# An antibody on the acidic face of a PqqD family protein

The surface covered by this antibody consisted of acidic loops beside a patch of nonpolar side chains, largely on helices. It belonged to the HPr-rel-A system PqqD family protein from Ornithinimicrobium.

Target sequence: MSGAGDAKEQTSTWQRDPAWGVADRPEEGDHGGRVYVAPLDTGIIHVLAGPAAVVCRGALAGHDVDAIREVAARELDVERDDVDPAAVRELLDELVSMGLLRRG

Starting antibody Fv: VH: QVQLVQSGAEVKKPGASVKVSCKASGYTFTDSNIHWVRQAPGQRPEWMGWINPESGRTKYSQKFQDRVNLTRDTSASTVFMELINLRFEDTAIYYCIRLQGFGPWGQGTLVTVSS VL: EIVLTQSPLSLPVTLGQPASISCRSSQDLRIELGLYFFNWFQQRPGQSPRRLIYKASDRSSGVPDRFSGSGSGTDFTLRISRVEAEDIGVYYCMQSLSYPLTFGQGTRLEIK

Modelled complex:
């Protein structure tokens, strides 16, 4: 019945694509800090801030969605249950789409 | 239940320093950042900074960054706020705050700076 | 730095009547991850503040349902549907989106 399921829905962890560099700066900027990412070939720097930075940081640590929600809750001073898992997945899908993350 | 219990009131002279403690209980100490704010008489609260008790990493308000130091003792589930080179305008109630978990504020520590 | 401006600063009310407090942010308090970084706190006389509302509209545990929060973007409102004597105190809005974390000036609620 579910053999035609979307692989995105089954992904539980993510990995950094080795063609990208990452510099994590949790102390910079506002809540959640900043993560600087760049494709090694172009060197064009993208800046992830706030919630995007904390979700990215959790994904790079090998966390699944629930663990990402836990880390984000601490870093953003909110409850884990208030961190919408669908919104976390949407951000992760955006990071996969840009090429930074691979589905694990 | 979550509690943040602070050390008692202090009276200091200008130029001195003060160190206020904040003991946490009722949750896993390393799971939440602890913020510090102060409230001068008749004024709004003013954010001073936070500490991550797991890593010891801190973030300070630009106004206080040269005079405030936040530290923790993980084994005692306690954070500390030290403010140096005290001035008359530092007279305030100082609070530790856990914003996560419907965040109790500590009961407050009155620091009075007078000559 | 994000400035929060409360209105009114003094709010005398008759017991049992509604009360409404406004807070305007100098910058849009955007939503990400399903979160608003906007809170209402109550400070009763001689006590430390306590959170009434988080995420702009969610009541904290143990807060009576006569308290409600609304708004988005730059304009937020705290409402008390029927004021009781225990509601005397100062009410603060606070944003936690951008450092430094900032509070409104406070609204002193008093019984007429």
């Amino acid at each position: 019945m579910s053999g035609a399921g979307d692989a995105k829905e089954q992904t539980s962890t993510w990995q950094r694509d080795p063609a990208w560099g990452v510099a994590d700066r949790p102390e910079e900027g506002d809540h959640g800090g900043r993560v600087y990412v760049a494709p090694l070939d172009t060197g064009i720097i993208h800046v992830l801030a706030g919630p995007a930075a904390v979700v990215c940081r959790g994904a790079l640590a090998g966390h699944d969605v629930d663990a990402i929600r836990e880390v984000a809750a601490r870093e953003l001073d909110v409850e884990r249950d208030d961190v919408d898992p669908a919104a976390v997945r949407e951000l992760l899908d955006e990071l996969v789409s840009m090429g930074l993350l691979r589905r694990g | 239940q979550v509690q943040l219990v602070q050390s008692g009131a202090e009276v200091k002279k200008p130029g001195a320093s003060v160190k206020v403690s904040c003991k946490a209980s009722g949750y896993t100490f390393t799971d939440s950042n602890i913020h510090w704010v102060r409230q001068a008489p008749g004024q709004r609260p003013e954010w001073m900074g936070w500490i991550n008790p797991e890593s010891g990493r801190t973030k300070y308000s630009q106004k206080f960054q040269d005079r405030v130091n936040l530290t923790r003792d993980t084994s005692a589930s306690t954070v500390f706020m030290e403010l140096i080179n005290l001035r008359f305008e530092d007279t305030a109630i100082y609070y530790c705050i856990r914003l996560q978990g419907f965040g109790p504020w500590g009961q407050g520590t009155l620091v009075t700076v007078s000559s | 730095e994000i400035v929060l401006t409360q209105s009114p600063l003094s709010l005398p009310v008759t017991l049992g009547q509604p009360a409404s407090i406004s807070c305007r942010s100098s910058q849009d308090l955007r939503i990400e991850l399903g979160l608003y970084f906007f809170n209402w706190f109550q400070q009763r006389p001689g006590q430390s503040p306590r959170r009434l509302i988080y995420k702009a509209s969610d009541r904290s545990s143990g807060v009576p349902d006569r308290f409600s929060g609304s708004g988005s973007g730059t304009d937020f409102t705290l409402r008390i549907s029927r004021v009781e004597a225990e509601d005397i105190g100062v009410y603060y809005c606070m944003q936690s989106l951008s450092y430094p974390l900032t509070f409104g000036q406070g609204t002193r609620l008093e019984i007429k």

All structures and effects on binding were computed by a model that predicts and scores interfaces; none was measured. Numbering is sequential along each chain, and antibody residues are labelled heavy-chain or light-chain. Each step was compared with the reference, the best design up to that point.

## The acidic loops and light-chain CDR1

Step 1 combined heavy-chain His35→Ala with light-chain Tyr99→His, and predicted binding was greatly reduced. The original histidine had hydrogen-bonded to target Asp77, while the tyrosine had engaged target Asp30 and His31. The variant could not be placed reliably, so either substitution may have been responsible.

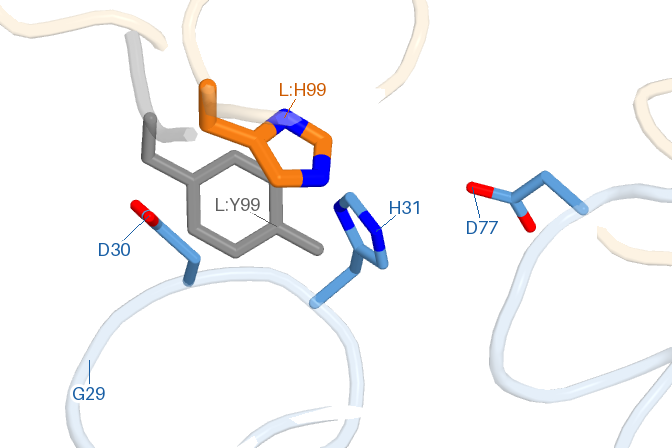
Light-chain Tyr99→His with target Gly29, Asp30, His31 and Asp77, showing the old side chain in gray, the new in orange and the target in blue. Only one of the repeated predictions is pictured each time, with dashes for its possible hydrogen bonds; the text follows the consensus of the predictions, so the two can differ.

In step 2, heavy-chain Asp31→Glu with light-chain Leu35→Ile and Tyr99→Asp left predicted binding about unchanged, and the reference stayed. A like-charge pairing with target Glu70 disappeared, but the isoleucine only grazed target Val78 and Asp82. The new aspartate kept a hydrogen bond to target His31 while losing the tyrosine's other contacts. Gains and losses may have cancelled.

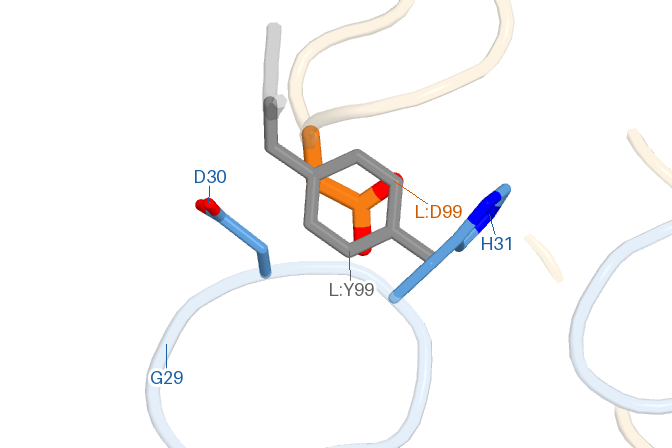
Light-chain Tyr99→Asp beside target Gly29, Asp30 and His31.

Light-chain Leu33→Ile and Gly34→Thr, in step 3, were far inferior by the score. The leucine had rested against target Pro51, Val55, Val83 and Val88. Both replacements branch close to the backbone and might have distorted the loop, although no dependable structure emerged to show this.

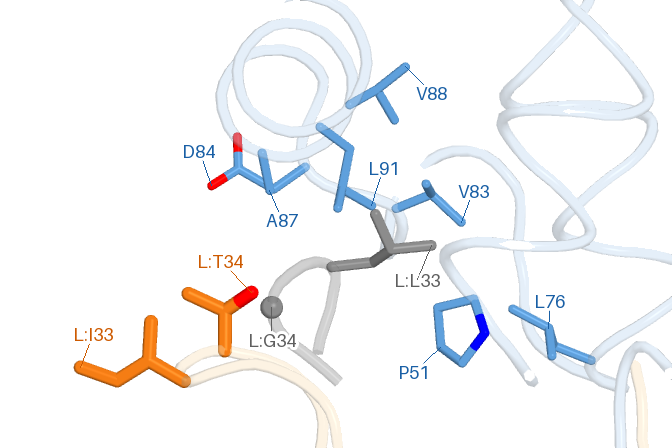
Light-chain Leu33→Ile and Gly34→Thr, laid onto the earlier pose, near target Pro51, Val83, Asp84 and Val88.

Step 4 introduced heavy-chain Asn33→Lys and light-chain Glu32→Phe, which were predicted to boost binding. Where asparagine had made only glancing contact, lysine formed a salt bridge with target Asp77 and a hydrogen bond to the backbone of target Glu75. Phenylalanine extended the contact with target Pro51 to Gly50 and Leu76. Matching charge at one site and nonpolar character at the other plausibly outweighed a lost salt bridge between heavy-chain Glu54 and target Arg74. This variant became the reference.

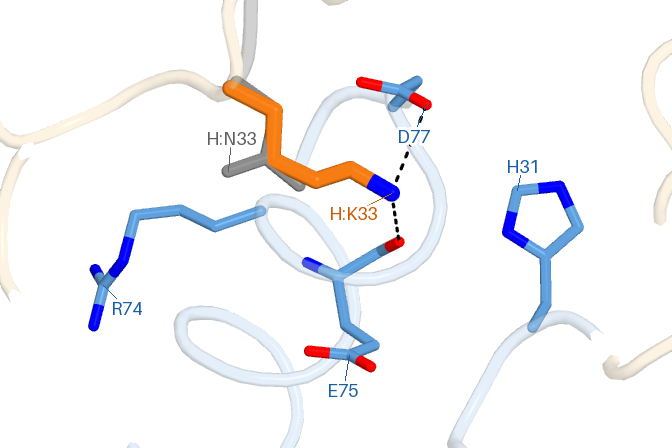
Heavy-chain Asn33→Lys with target Arg74, Glu75 and Asp77.

## The CDR3 loops and their neighbours

Heavy-chain Gly101→Asn and light-chain Leu97→Phe made no clear difference to predicted binding in step 5 and were not kept. The hydrogen bond to target Glu79 survived, as suits a bond made by the backbone, and asparagine added some packing there. Phenylalanine, like leucine, only brushed the target.

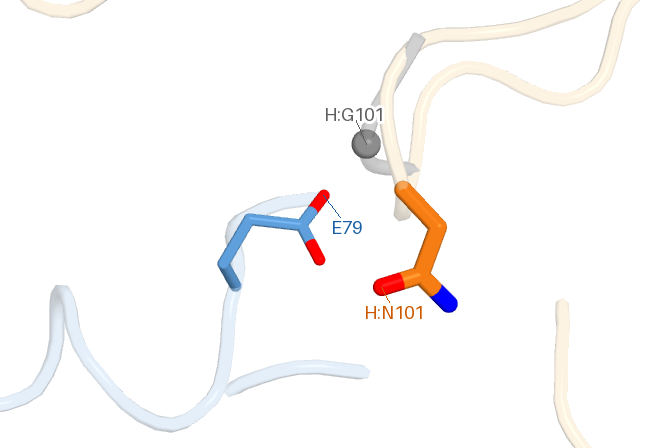
Heavy-chain Gly101→Asn beside target Glu79.

With heavy-chain Leu99→Ile and light-chain Tyr99→Phe, the step 6 variant was expected to be a weaker binder. Isoleucine still lay against target Asp77, but heavy-chain Gln100 lost its packing with target Arg74. Phenylalanine, lacking a hydroxyl, gave up the hydrogen bond to target His31. Either loss could have mattered.

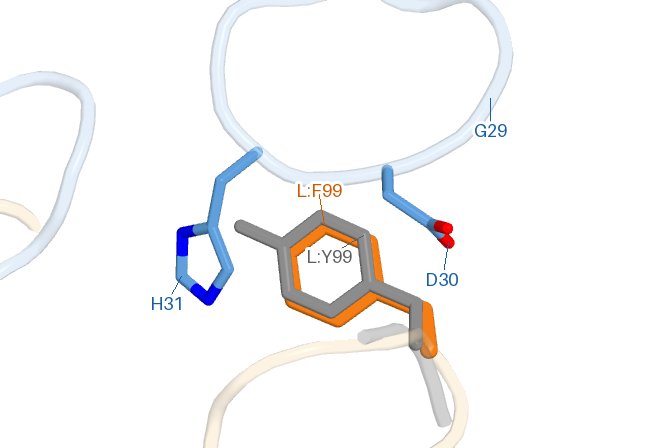
Light-chain Tyr99→Phe beside target Gly29, Asp30 and His31.

Step 7, heavy-chain Asp31→Asn and Leu99→Tyr, was predicted to diminish binding sharply. Asparagine stayed peripheral, while tyrosine exchanged packing on target Asp77 for hydrogen bonds to target His31 and the Glu75 backbone. Target Asp77 gained a backbone partner but lost its bonds to heavy-chain Lys33 and His35, suggesting that the larger ring disrupted this network.

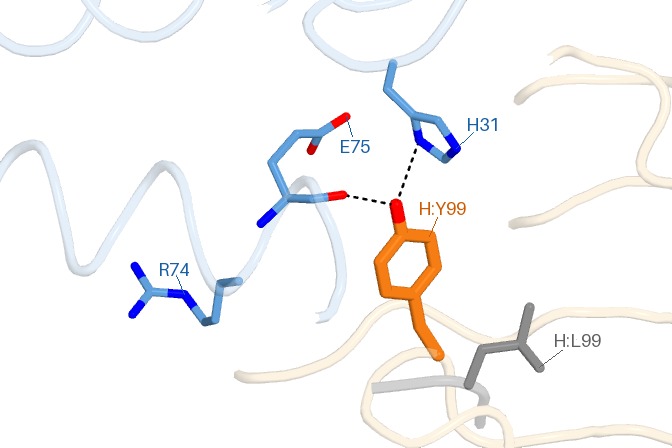
Heavy-chain Leu99→Tyr with target His31, Arg74 and Glu75, the old binder laid onto the new pose.

In step 8, heavy-chain Lys33→Asn and Leu99→Ile with light-chain Phe32→Glu were far inferior by the score. The lysine's salt bridge and the phenylalanine's ring were gone, and no reliable complex was found. The variant amounted to the starting antibody plus heavy-chain Ile99, which cast suspicion on that isoleucine too.

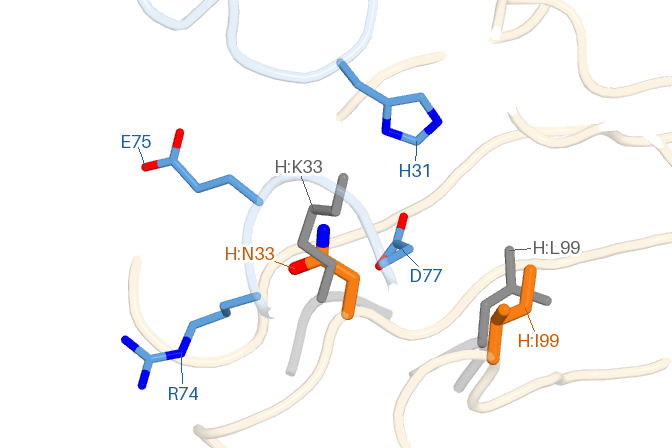
Heavy-chain Lys33→Asn and Leu99→Ile with target His31, Arg74, Glu75 and Asp77.

Light-chain Leu33→Ser and Leu97→Pro reduced predicted binding in step 9. Small, polar serine abandoned the leucine's contacts with target Pro51, Val83 and Ala87, while proline remained marginal. Neighbouring residues took up packing on that patch, apparently without compensating fully.

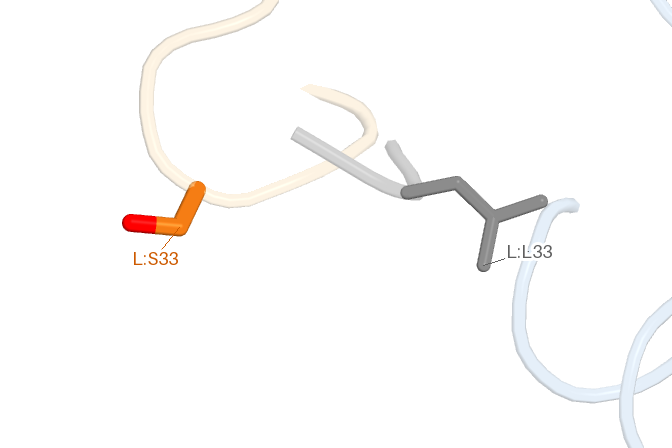
Light-chain Leu33→Ser, with the old binder laid onto the new pose.

Step 10 paired heavy-chain Lys33→Ile with light-chain Phe37→Glu, giving what was expected to be a much weaker binder. Its placement was uncertain, but chemistry suggested two problems: isoleucine could not form the salt bridge with target Asp77, and glutamate put a charge where a ring had met target Leu76.

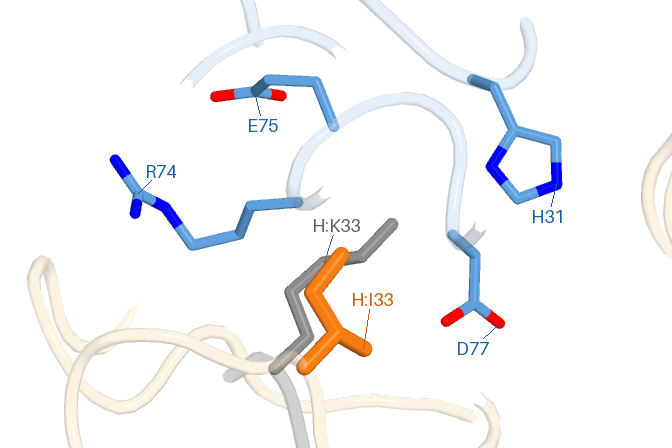
Heavy-chain Lys33→Ile with target Arg74, Glu75 and Asp77.

Heavy-chain Asn52→Asp and Gln100→Arg followed in step 11, and predicted binding improved. Arginine kept the glutamine's contacts, including the hydrogen bond to the backbone of target Val78, and added salt bridges with target Glu70 and Glu79. Its reach and charge seemed well suited to these acids. The aspartate made no consistent contact at this stage, though heavy-chain Glu54 regained its salt bridge with target Arg74. Both substitutions were carried forward.

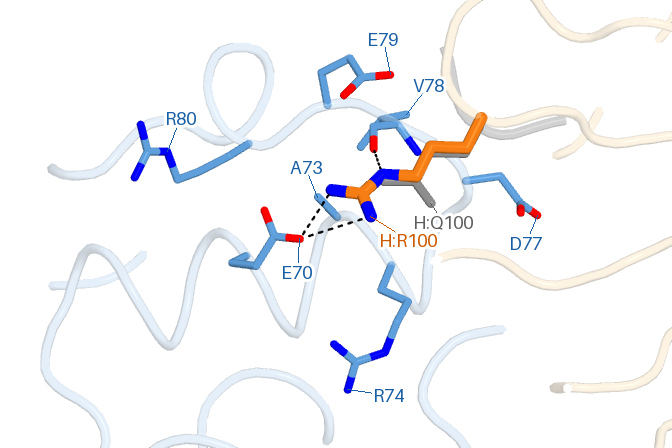
Heavy-chain Gln100→Arg among target Glu70, Arg74, Asp77, Val78 and Glu79.

## The nonpolar patch and the rim

Step 12 brought light-chain Arg30→Tyr and Leu35→Ile, which were superior by the score and entered the reference. Tyrosine had no lasting contact, whereas isoleucine added target Val83 to Val78 and Asp82. Light-chain Phe32 and Leu33 also reached target Val54 and Val55, respectively, suggesting a better-seated loop. The same isoleucine had packed poorly in step 2, so context probably mattered.

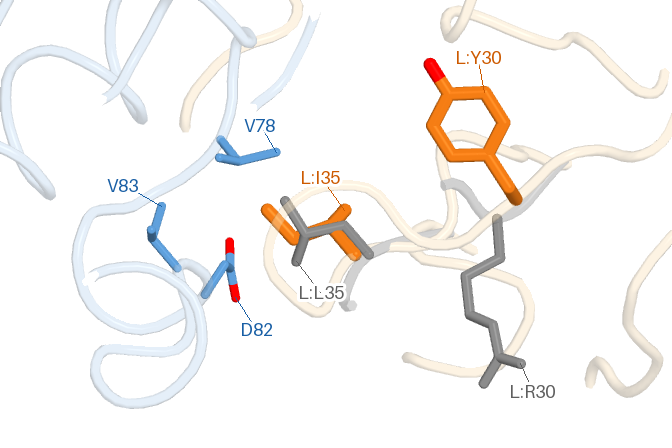
Light-chain Leu35→Ile and Arg30→Tyr with target Val78, Asp82 and Val83.

After heavy-chain Asp31→Asn and light-chain Ser60→Asp in step 13, predicted binding was essentially unchanged. The first position only skimmed target Arg74 and the second had no regular partner, which may explain the indifference. Neither substitution was retained.

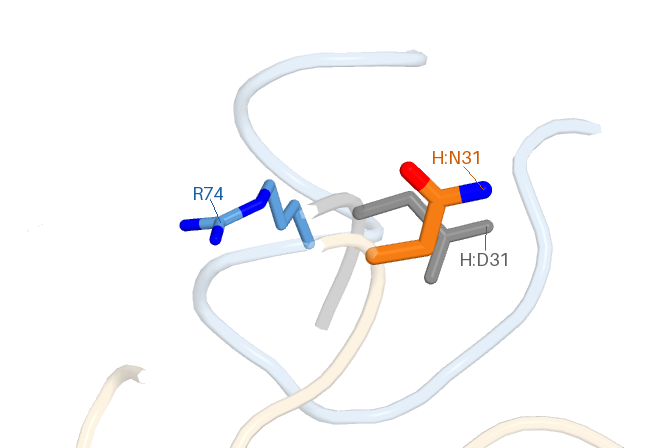
Heavy-chain Asp31→Asn near target Arg74.

In step 14, light-chain Phe32→Gly and Tyr99→Ile were predicted to diminish binding greatly. Glycine removed a ring spanning target His31, Gly50, Pro51, Val54 and Leu76, and isoleucine held target Asp30 but not His31. Heavy-chain Lys33 also lost its salt bridge, so the disturbance appeared to spread across the interface.

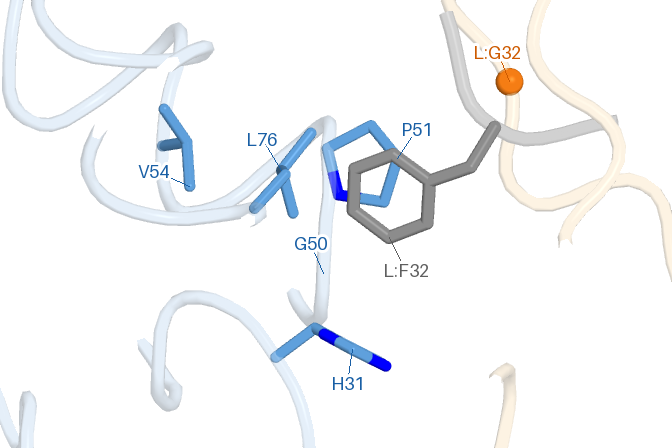
Light-chain Phe32→Gly with target His31, Gly50, Pro51, Val54 and Leu76.

Heavy-chain Asp31→Asn and Phe102→Pro, in step 15, were about level by the score, leaving the reference in place. Asparagine again just brushed target Arg74, and neither phenylalanine nor proline engaged the target consistently. Heavy-chain His35 lost its packing against target Asp77 at no evident cost.

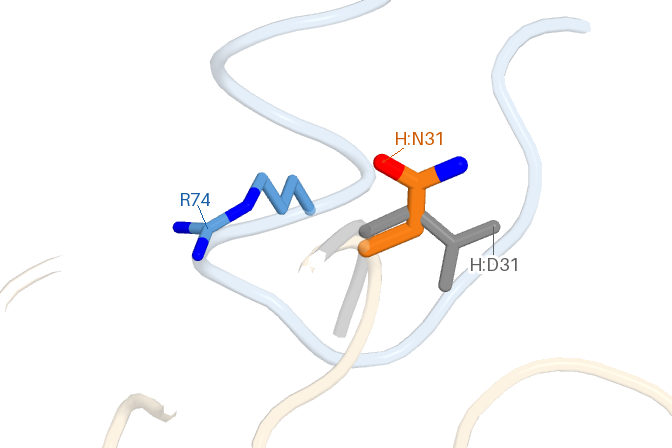
Heavy-chain Asp31→Asn beside target Arg74.

## The CDR1 loops of both chains

Step 16 combined heavy-chain Lys33→Arg with light-chain Leu33→Val, and predicted binding was strongly reduced. Arginine formed its salt bridge with target Glu75 instead of Asp77. The shorter valine lost the leucine's nonpolar packing and its backbone hydrogen bond to target Asp84. Preserving chemical class was apparently not enough when side-chain shape changed.

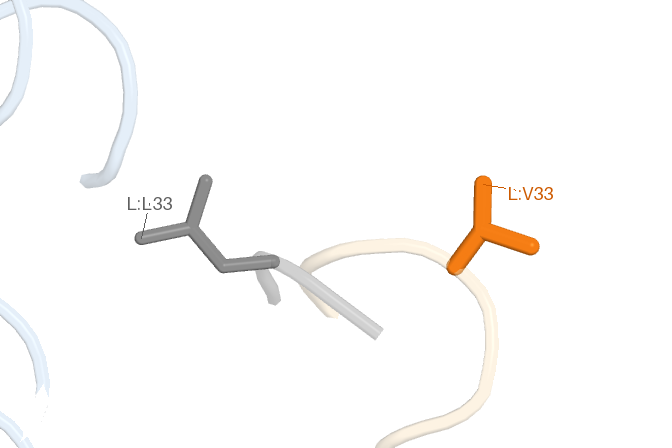
Light-chain Leu33→Val, with the old binder laid onto the new pose.

Carrying heavy-chain Ile34→Met and light-chain Ile31→Glu and Phe38→Leu, the step 17 variant was expected to be a stronger binder and became the reference. None of these positions touched the target consistently before or after, and heavy-chain Arg100 lost packing with target Ala73. The contacts did not explain the gain.

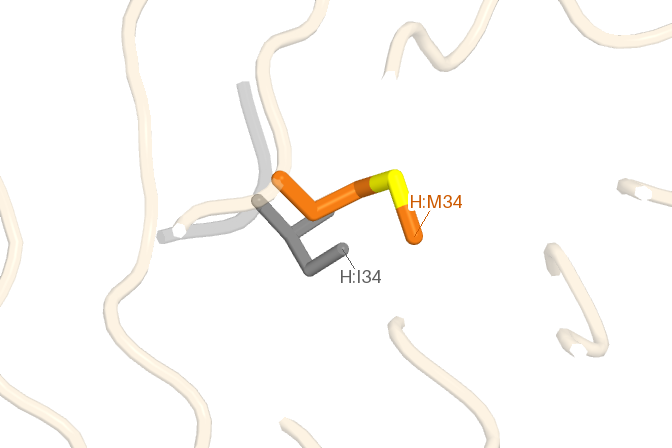
A close view of heavy-chain Ile34→Met.

Light-chain Leu33→Ile and Gly34→Gln were far inferior by the score in step 18. Isoleucine retained target Pro51 and Val83 but lost Val55, Ala87 and the backbone bond to Asp84, while glutamine found no stable partner. Light-chain Phe32 also shed much of its packing, suggesting that the loop had shifted.

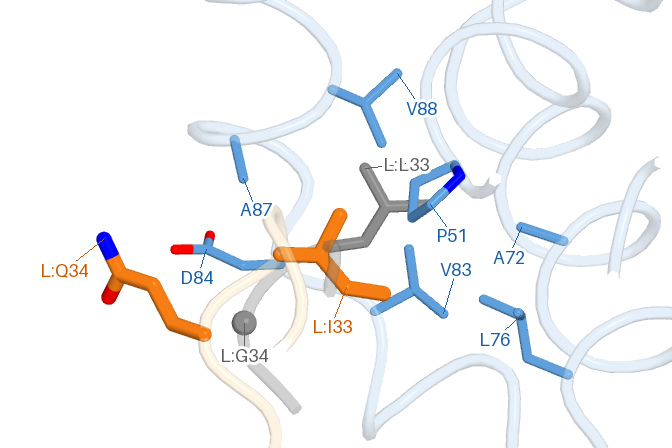
Light-chain Leu33→Ile and Gly34→Gln with target Pro51, Val83, Asp84 and Ala87.

## The whole interface

The best design was that of step 17, far superior to the start by the score. It carried heavy-chain Lys33, Met34, Asp52 and Arg100, and light-chain Tyr30, Glu31, Phe32, Ile35 and Leu38.

Final sequences: VH: QVQLVQSGAEVKKPGASVKVSCKASGYTFTDSKMHWVRQAPGQRPEWMGWIDPESGRTKYSQKFQDRVNLTRDTSASTVFMELINLRFEDTAIYYCIRLRGFGPWGQGTLVTVSS VL: EIVLTQSPLSLPVTLGQPASISCRSSQDLYEFLGIYFLNWFQQRPGQSPRRLIYKASDRSSGVPDRFSGSGSGTDFTLRISRVEAEDIGVYYCMQSLSYPLTFGQGTRLEIK

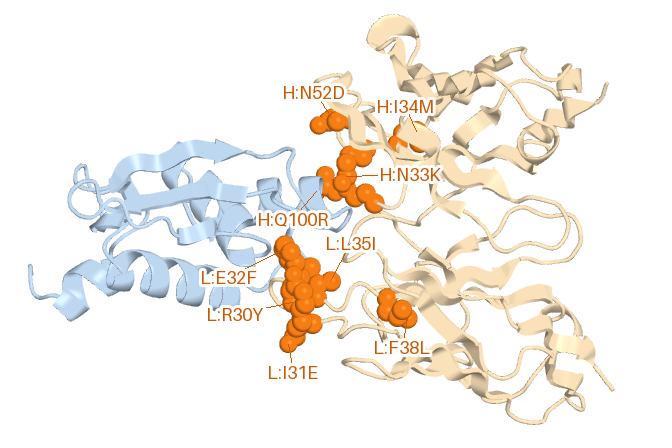
The final complex, with the target pale blue, the binder pale orange and side chains that differ from the start as orange spheres.

Against the acidic surface, the predictions favored well-placed positive charges: heavy-chain Lys33 at target Asp77, supported by heavy-chain His35 and Leu99, and heavy-chain Arg100 between target Glu70 and Glu79. The basic target Arg74 was met in the final model by heavy-chain Asp52 and Glu54.

On the nonpolar patch, they favored aromatic light-chain Phe32 and Phe37 with aliphatic light-chain Leu33 and Ile35. At target Asp30 and His31, light-chain Tyr99 supplied both packing and hydrogen bonds, and the only replacement seen in a tolerated variant kept the bond to target His31.

The predictions argued against disturbing the network around target Asp77, removing the light-chain CDR1 rings that met the patch, or replacing heavy-chain Leu99 or light-chain Leu33, even with isoleucine. Because substitutions were made in groups, these preferences for individual positions remained inferences.